A tryptophan beside a proline in a loop is the landmark of this site on Complex I intermediate-associated protein 30 (CIA30) from Gammaproteobacteria.

Target sequence: METSFKEIALIDDFSREEKASNGHSWHYVSDTVMGGISQGSAHHGEKQGTAALMLKGTVSLENNGGFIQAALDLASSGSFLDATGATGIAVSLCGDGQDYAINLRTAHTHRPWQSYRCALQSRVTWKTHYLPFACFEAHRIEQPLDISHLRRIGVIAIGRPGPARVALSRLALYRDGSSG

Starting minibinder: MKYGQKITDFDLPEARPYINMKIEAIEKGEASEEEEELYLKQLANQRERMEANGISFDEFVRQR

The two are predicted to dock like this:
């Protein structure tokens, strides 16, 4: 009898540069959208033989900034990903040992400063993290996280200055599985 | 898979509400002197990043 987490919907396996598995494209988003000065980029490549998206840069807190992010739309404009039935986000991630977060936007995050984040500690080797939706904390929004109307997912380095380096090789919805 | 293209695009839809809020506060005289100074620094940086990505800041502001 095995108890395990079961992937129930793939978001991206990073096998193609031009489009994620869900048909949308990754974007780089930093605090420059709000007037900050963090510098960075994202790029597709290989890390330790595995296809991945690398987010790399330097976070600055100047001008009330403080983040860099790689982000992916989960649905076309006007539509949403319905994650009802999923326990959370499975993310395969390799970084520099620092903390990062998975960031979610929904139908209710009408302003760019509103989001839901779940922190995780990266390792310098690949590890799959299982992040229950219940662990995502609201930022500047009082509405509870609505998993039936997900709009955008991202990996974000936020809140501390200095270098950031983290790679993703898989994103999926998962469910706590049990048999028997 | 081979080394891919660098993604450095400026996310204009995410920036629009920030830019609009600052410009509106300044135009209506609703920003304090400290706030206006900060907003102008932020707007200057937003202009710089937009222009570096081939996006005309002045044209964007005119279309508000």
């Amino acid at each position: 009898m095995e108890t395990s987490f079961k992937e129930i919907a793939l978001i991206d396996d990073f096998s193609r540069e031009e489009k994620a598995s869900n048909g949308h494209s990754w974007h780089y988003v930093s605090d420059t959208v709000m007037g900050g000065i963090s510098q960075g980029s994202a790029h597709h490549g290989e890390k330790q033989g595995t296809a991945a998206l690398m987010l790399k840069g330097t976070v600055s807190l100047e001008n009330n900034g403080g983040f860099i992010q790689a982000a992916l739309d989960l649905a076309s404009s006007g539509s949403f990903l319905d994650a009802t039935g999923a326990t959370g986000i499975a993310v395969s991630l390799c970084g520099d040992g620092q903390d990062y977060a998975i960031n979610l936007r929904t139908a209710h995050t009408h302003r760019p400063w509103q989001s839901y984040r779940c922190a995780l500690q990266s390792r310098v080797t690949w590890k799959t993290h299982y992040l229950p939706f219940a662990c995502f904390e609201a930022h500047r929004i009082e509405q509870p996280l609505d998993i039936s109307h997900l709009r955008r997912i991202g990996v974000i380095a936020i809140g501390r200055p200095g270098p950031a380096r983290v790679a993703l090789s898989r994103l999926a919805l998962y469910r706590d599985g049990s048999s028997g | 898979m081979k080394y891919g293209q660098k993604i450095t695009d400026f996310d204009l839809p995410e920036a629009r509400p920030y830019i609009n809020m600052k410009i509106e506060a300044i135009e209506k005289g609703e920003a304090s002197e400290e706030e206006e100074e900060l907003y102008l620094k932020q707007l200057a940086n937003q202009r710089e990043r937009m222009e570096a990505n081939g996006i005309s800041f002045d044209e964007f502001v005119r279309q508000r």

Every structure and outcome here is computed, and none rests on a binding measurement.

The binder starts with an N-terminal loop along the target's strands and two helices around the target's T32, V33, M34 and G35. Its first helix also reaches the landmark, target W113. Each trial makes replacements in the incumbent, the best binder so far.

## Trial 1: positions 4 and 49

Is G4->N with R49->F predicted to help, hurt or be neutral? It hurts.

In the incumbent, loop residue G4 shares a backbone hydrogen bond with target H44, and R49 in the second helix rests on target T32. The variant cannot be placed reliably on the target, so its contacts are unknown and neither replacement can be singled out.

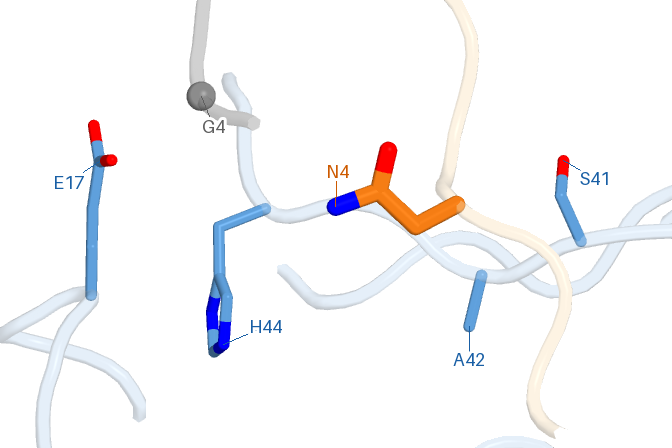
G4->N near target E17, S41, A42 and H44, overlaid on the earlier pose, with the old side chain gray, the new one orange and target residues blue. The close-ups each come from a single predicted structure, whose polar contacts are dashed; the discussion ignores those that don't recur across predictions.

## Trial 2: positions 11 and 46

Does D11->G with Q46->G gain or lose predicted affinity? It loses a great deal.

D11, in the first helix, touches target V29 and forms a salt bridge with target R152. Q46, in the second, hydrogen-bonds to the target's V33 backbone and lies against its M34 and G35. The variant's placement is uncertain, but two glycines remove these side chains and may loosen both helices.

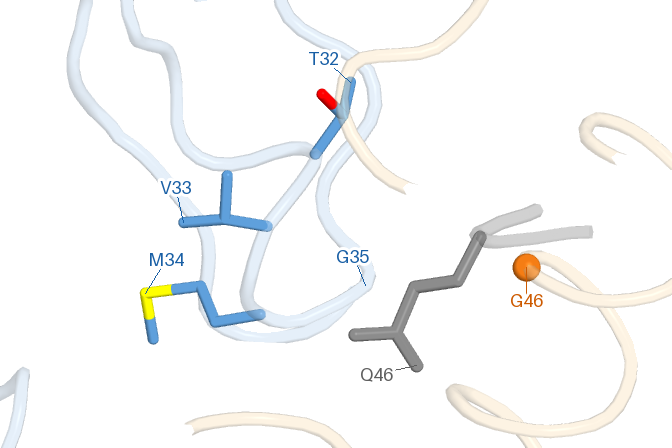
Q46->G with target T32, V33, M34 and G35.

## Trial 3: positions 23 and 46

Does I23->L with Q46->I enhance predicted affinity? Yes, greatly, and this variant becomes the incumbent.

Position 23, in the first helix, makes no steady target contact either way. I46 gives up glutamine's hydrogen bond and nestles against target V33, M34 and G35, while binder K22 loses its bond to the target's M34 backbone. A nonpolar side chain plausibly suits this greasy patch, though neither replacement is tried alone.

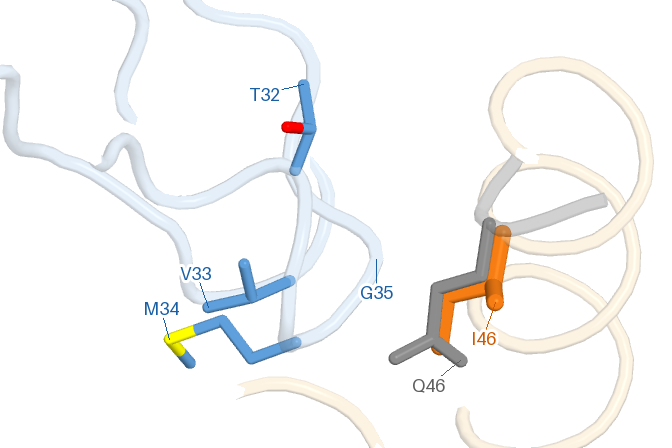
Q46->I with target T32, V33, M34 and G35.

## Trial 4: position 4

Should G4->D help, hurt or be neutral? It is predicted to hurt.

Glycine's backbone hydrogen bond to target H44 gives way to a glancing contact. Glycine allows backbone angles that other residues resist, and the loop may depend on that freedom.

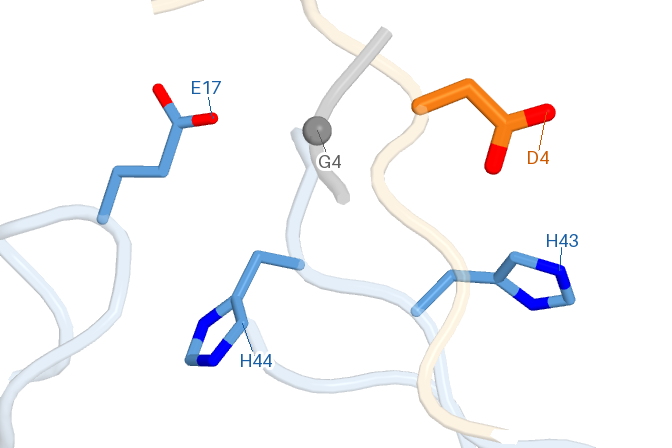
G4->D with target E17, H43 and H44.

## Trial 5: position 22

Is K22->M expected to gain or lose affinity? It loses heavily.

K22, in the first helix, only grazes target M34, whereas methionine settles against it. Elsewhere, binder Y3 loses contact with target H43. Pairing two methionines looks favorable, and the contacts do not readily explain so large a loss.

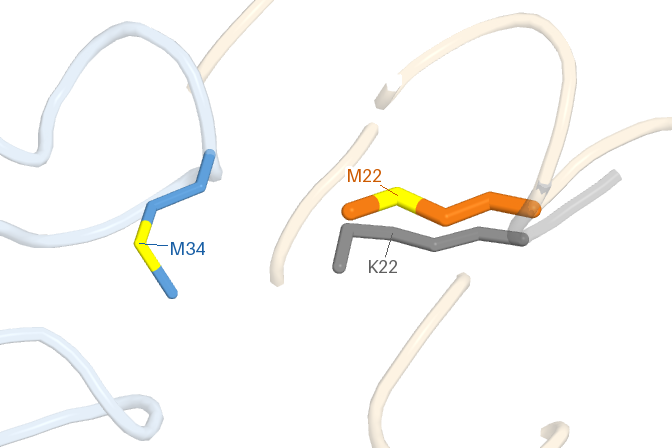
K22->M with target M34.

## Trial 6: position 38

Does L38->V show enhanced affinity in the prediction? No, it is sharply diminished.

L38, in the second helix, leans on the target's loop residue N63. Valine loses that contact and merely brushes target N64, and binder Y3 again leaves target H43. Valine is shorter and less suited to a helix, so both reach and helix stability may suffer.

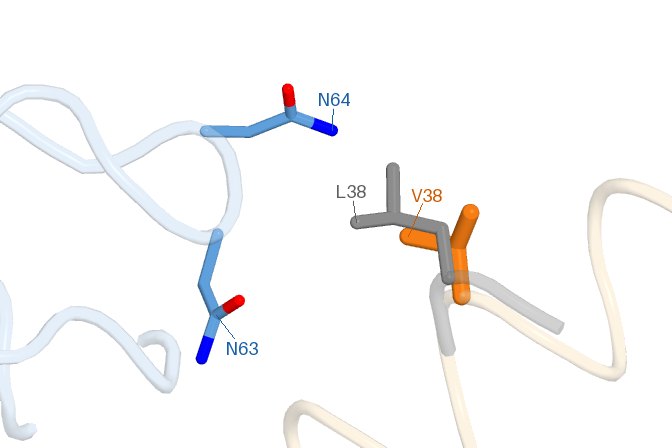
L38->V with target N63 and N64.

## Trial 7: positions 11 and 49

How does D11->P with R49->T rate in the prediction? It hurts badly.

D11, now without its salt bridge, contacts target V29, and proline adds target V33. T49 hardly reaches target T32, where arginine rested. Binder Q5 gains a backbone hydrogen bond with target H44. Proline may strain the helix, or threonine may be too short, and the trial cannot separate the two.

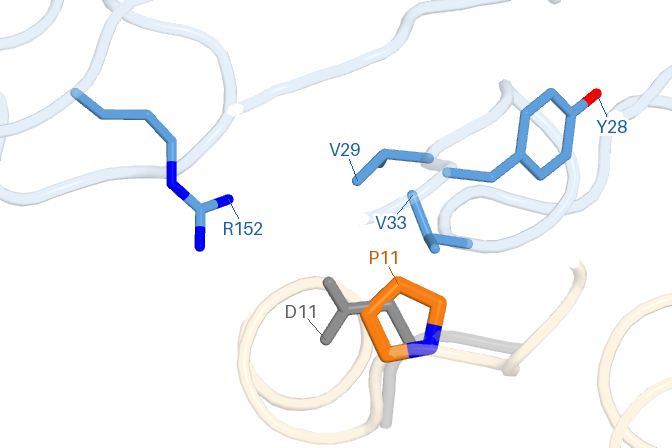
D11->P with target Y28, V29, V33 and R152.

## Trial 8: position 13

Does predicted affinity rise or fall with P13->E? It rises, and E13 joins the incumbent.

Neither residue at this first-helix position steadily touches the target, yet the pose shifts. Binder M1 gains contact with target E17 and E18, including a hydrogen bond from its backbone to the former. Binder Y3, G4 and I7 lose contacts with target H43, H44 and W26, respectively. The benefit is presumably indirect, perhaps through a change in how the helix begins.

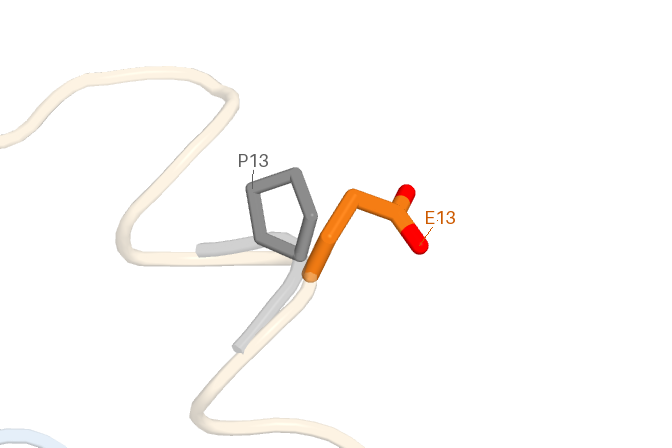
P13->E, with no target residue close enough to be drawn.

## Trial 9: position 1

Is affinity predicted to be enhanced by M1->G? No, it is comparable, and the incumbent stays.

M1 contacts target E17, E18 and H44, with hydrogen bonds to the first and last. Glycine only skims target H43. Losing all this at no clear cost suggests that the chain's tip contributes little.

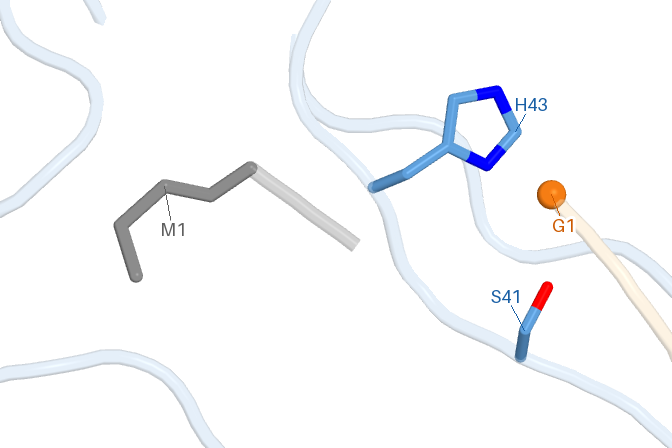
M1->G near target S41 and H43, with the old binder overlaid on the new pose.

## Trial 10: position 4

Would G4->Y help, hurt or be neutral? It is predicted to hurt severely.

G4 now lightly touches target Y28 and G40. Tyrosine lies against target E17, H44 and G45 and restores the backbone bond with target H44. The pose shifts, with binder Q5 and K6 gaining contacts while M1 leaves target E17 and E18. The ring may be forcing a less favorable arrangement on the loop, despite its new contacts.

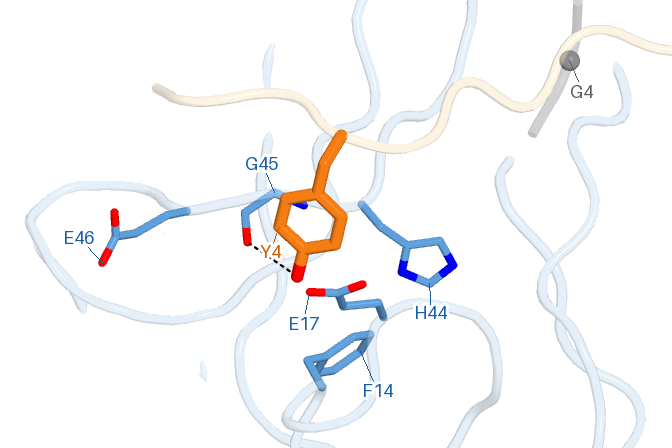
G4->Y near target F14, E17, H44, G45 and E46, with the old binder overlaid on the new pose.

## Trial 11: position 4

With E13 in place, does G4->D gain or lose predicted affinity? It loses a lot.

Aspartate trades glycine's faint contacts for equally faint ones with target H43 and H44. The pose shifts again, as binder I7 engages target W26, H27 and A42 and binder M1 leaves target E17 and E18. Small and large side chains both fare poorly here, consistent with a loop that needs glycine.

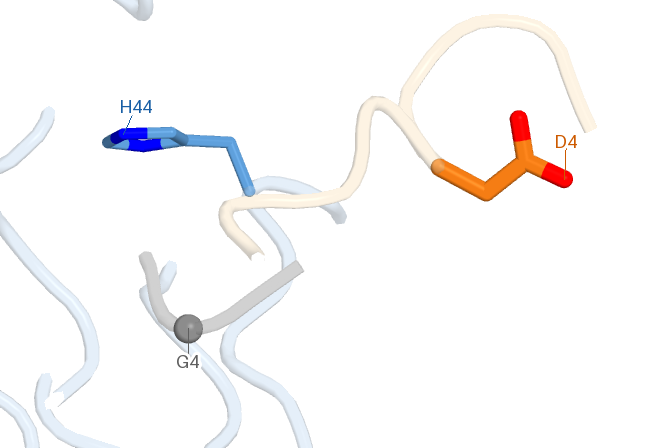
G4->D near target H44, with the old binder overlaid on the new pose.

## Trial 12: positions 2 and 18

Does K2->R with Y18->F enhance modelled affinity? No, it diminishes it greatly.

Loop residue K2 lies on target S41 and H43, while arginine makes only slight contact with target A42 and H43. In the first helix, F18 keeps tyrosine's contacts with target V33, M34, P112 and W113. Binder M1 loses its hydrogen bonds. Either the disturbed loop or the missing hydroxyl could be responsible.

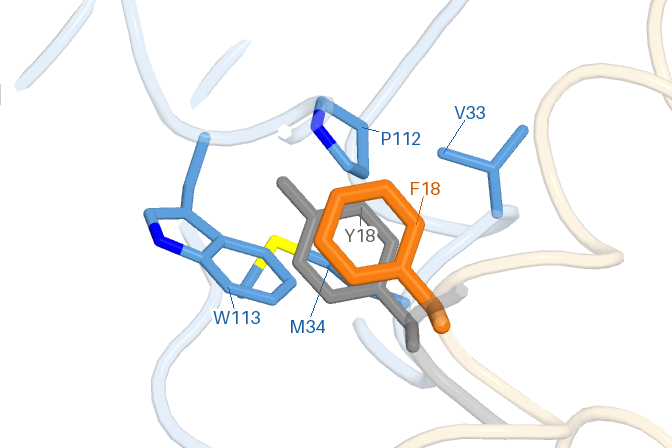
Y18->F with target V33, M34, P112 and W113.

## Trial 13: position 2

What is the predicted rating for K2->F: helpful, harmful or neutral? Neutral, so K2 stays.

Phenylalanine covers target S41 and H43 just as lysine does, though binder E14 loses contact with target V29. A positive charge seems unnecessary at position 2.

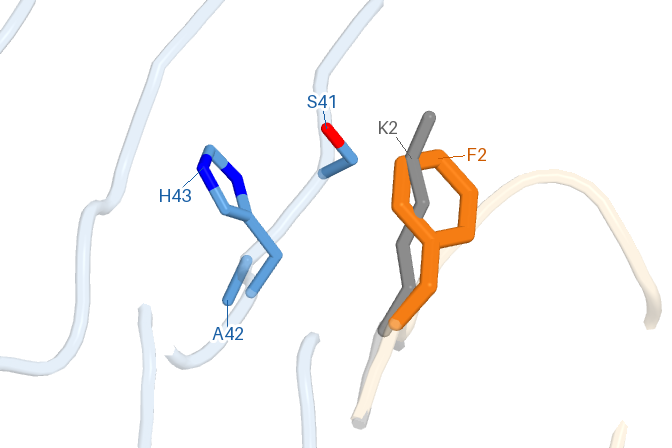
K2->F with target S41, A42 and H43.

## Trial 14: position 41

Does K41->L gain or lose computed affinity? Neither; affinity is about conserved, and K41 stays.

Both side chains reach from the second helix to target N63, so leucine may simply stand in for lysine's hydrocarbon stem. Binder M1 and E14 lose contact with target H44 and V29, respectively, without evident cost.

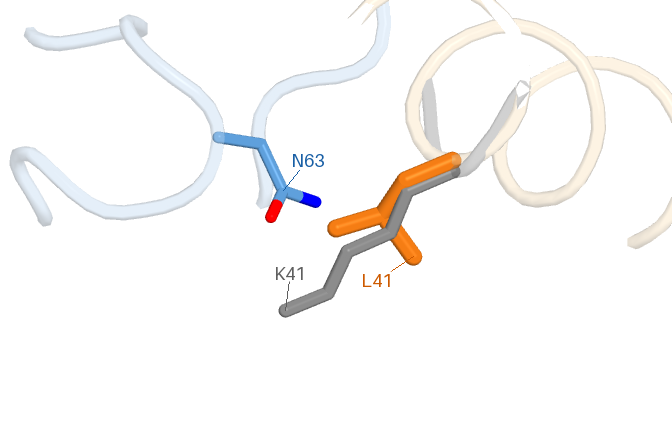
K41->L with target N63.

## Trial 15: positions 3 and 18

Is Y3->L with Y18->S expected to enhance affinity? No, it is much diminished.

Loop residue Y3 contacts target W26, Y28, A42, H44 and L53. Leucine keeps target W26 and the backbone bond with target A42 and adds target H27, but loses the rest, including a hydrogen bond to target H44. S18 retains only target M34, abandoning the target's V33, P112 and W113. Binder K22 regains its bond to the target's M34 backbone, which probably cannot make up for two lost aromatic rings.

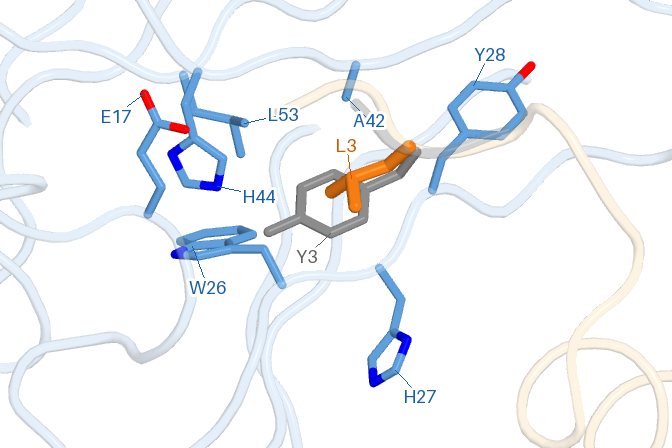
Y3->L with target E17, W26, H27, Y28, A42, H44 and L53.

## Trial 16: positions 11 and 17

Is D11->E with P17->G predicted to help, hurt or be neutral? It is neutral, and neither is kept.

D11 by now only grazes the target, while the longer glutamate reaches target V29 and V33. In the same helix, G17 gives up proline's close fit against target P112. Binder K41 gains a hydrogen bond to target N63, and binder M1 leaves target E17 and E18. Gains and losses may cancel.

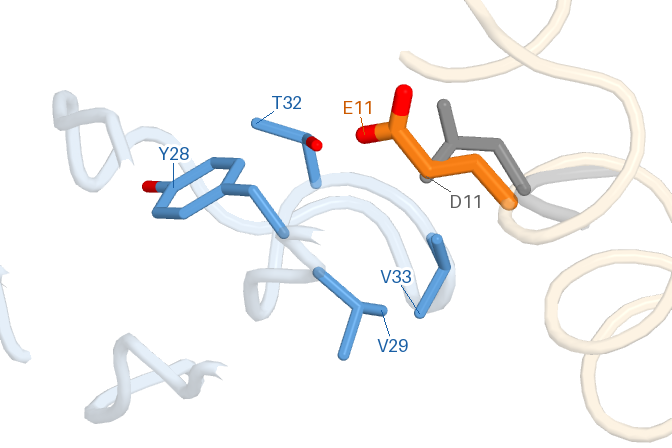
D11->E with target Y28, V29, T32 and V33.

## Trial 17: position 11

Is D11->M predicted to gain or lose affinity? It gains, and the variant becomes the incumbent.

Where aspartate skims target Y28, V29 and V33, methionine sits firmly against both valines. Binder M1 loses its hold on target E17 and E18. A flexible, uncharged side chain likely suits this nonpolar surface better than a short acid does.

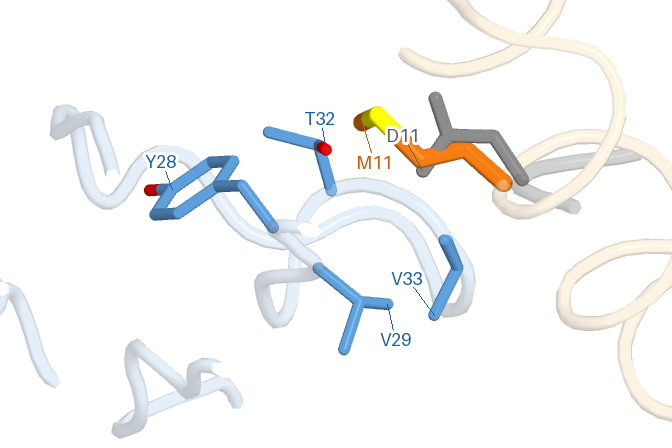
D11->M with target Y28, V29, T32 and V33.

## What the target wants

The best design carries D11->M, P13->E, I23->L and Q46->I. It is predicted to bind far better than the start, with a confidently modelled interface.

Final sequence: MKYGQKITDFMLEEARPYINMKLEAIEKGEASEEEEELYLKQLANIRERMEANGISFDEFVRQR

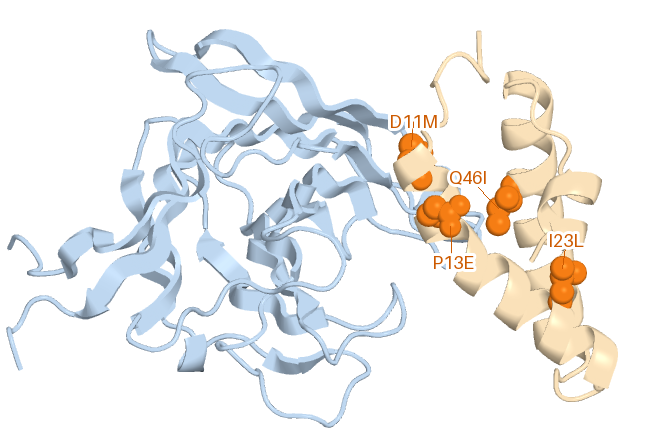
The final complex, with the target pale blue, the binder pale orange and side chains that differ from the start as orange spheres.

The predictions favor nonpolar cover for the target's V29, V33, M34 and G35, supplied by binder M11 and I46, though the latter is only tested alongside L23. Binder Y18 bridges from this patch to target P112 and W113. Both variants that replace it fare much worse, but each carries a second change.

Several other contacts are modelled but never varied. Binder F10 lies against target H27, V29 and R152, binder E14 forms salt bridges with target R105 and R152, and binder Q42 and N45 hydrogen-bond to the target backbone at N63 and G35.

The predictions also favor leucine's reach at binder position 38 beside target N63, glycine at 4, glutamate over proline at 13 and lysine over methionine at 22. Positions 1, 2 and 41 tolerate some change. They argue against adding a side chain at 4 or shortening 38 and, less certainly because the replacements are paired, against glycine at 11 or 46, proline at 11, and giving up Y3 or R49.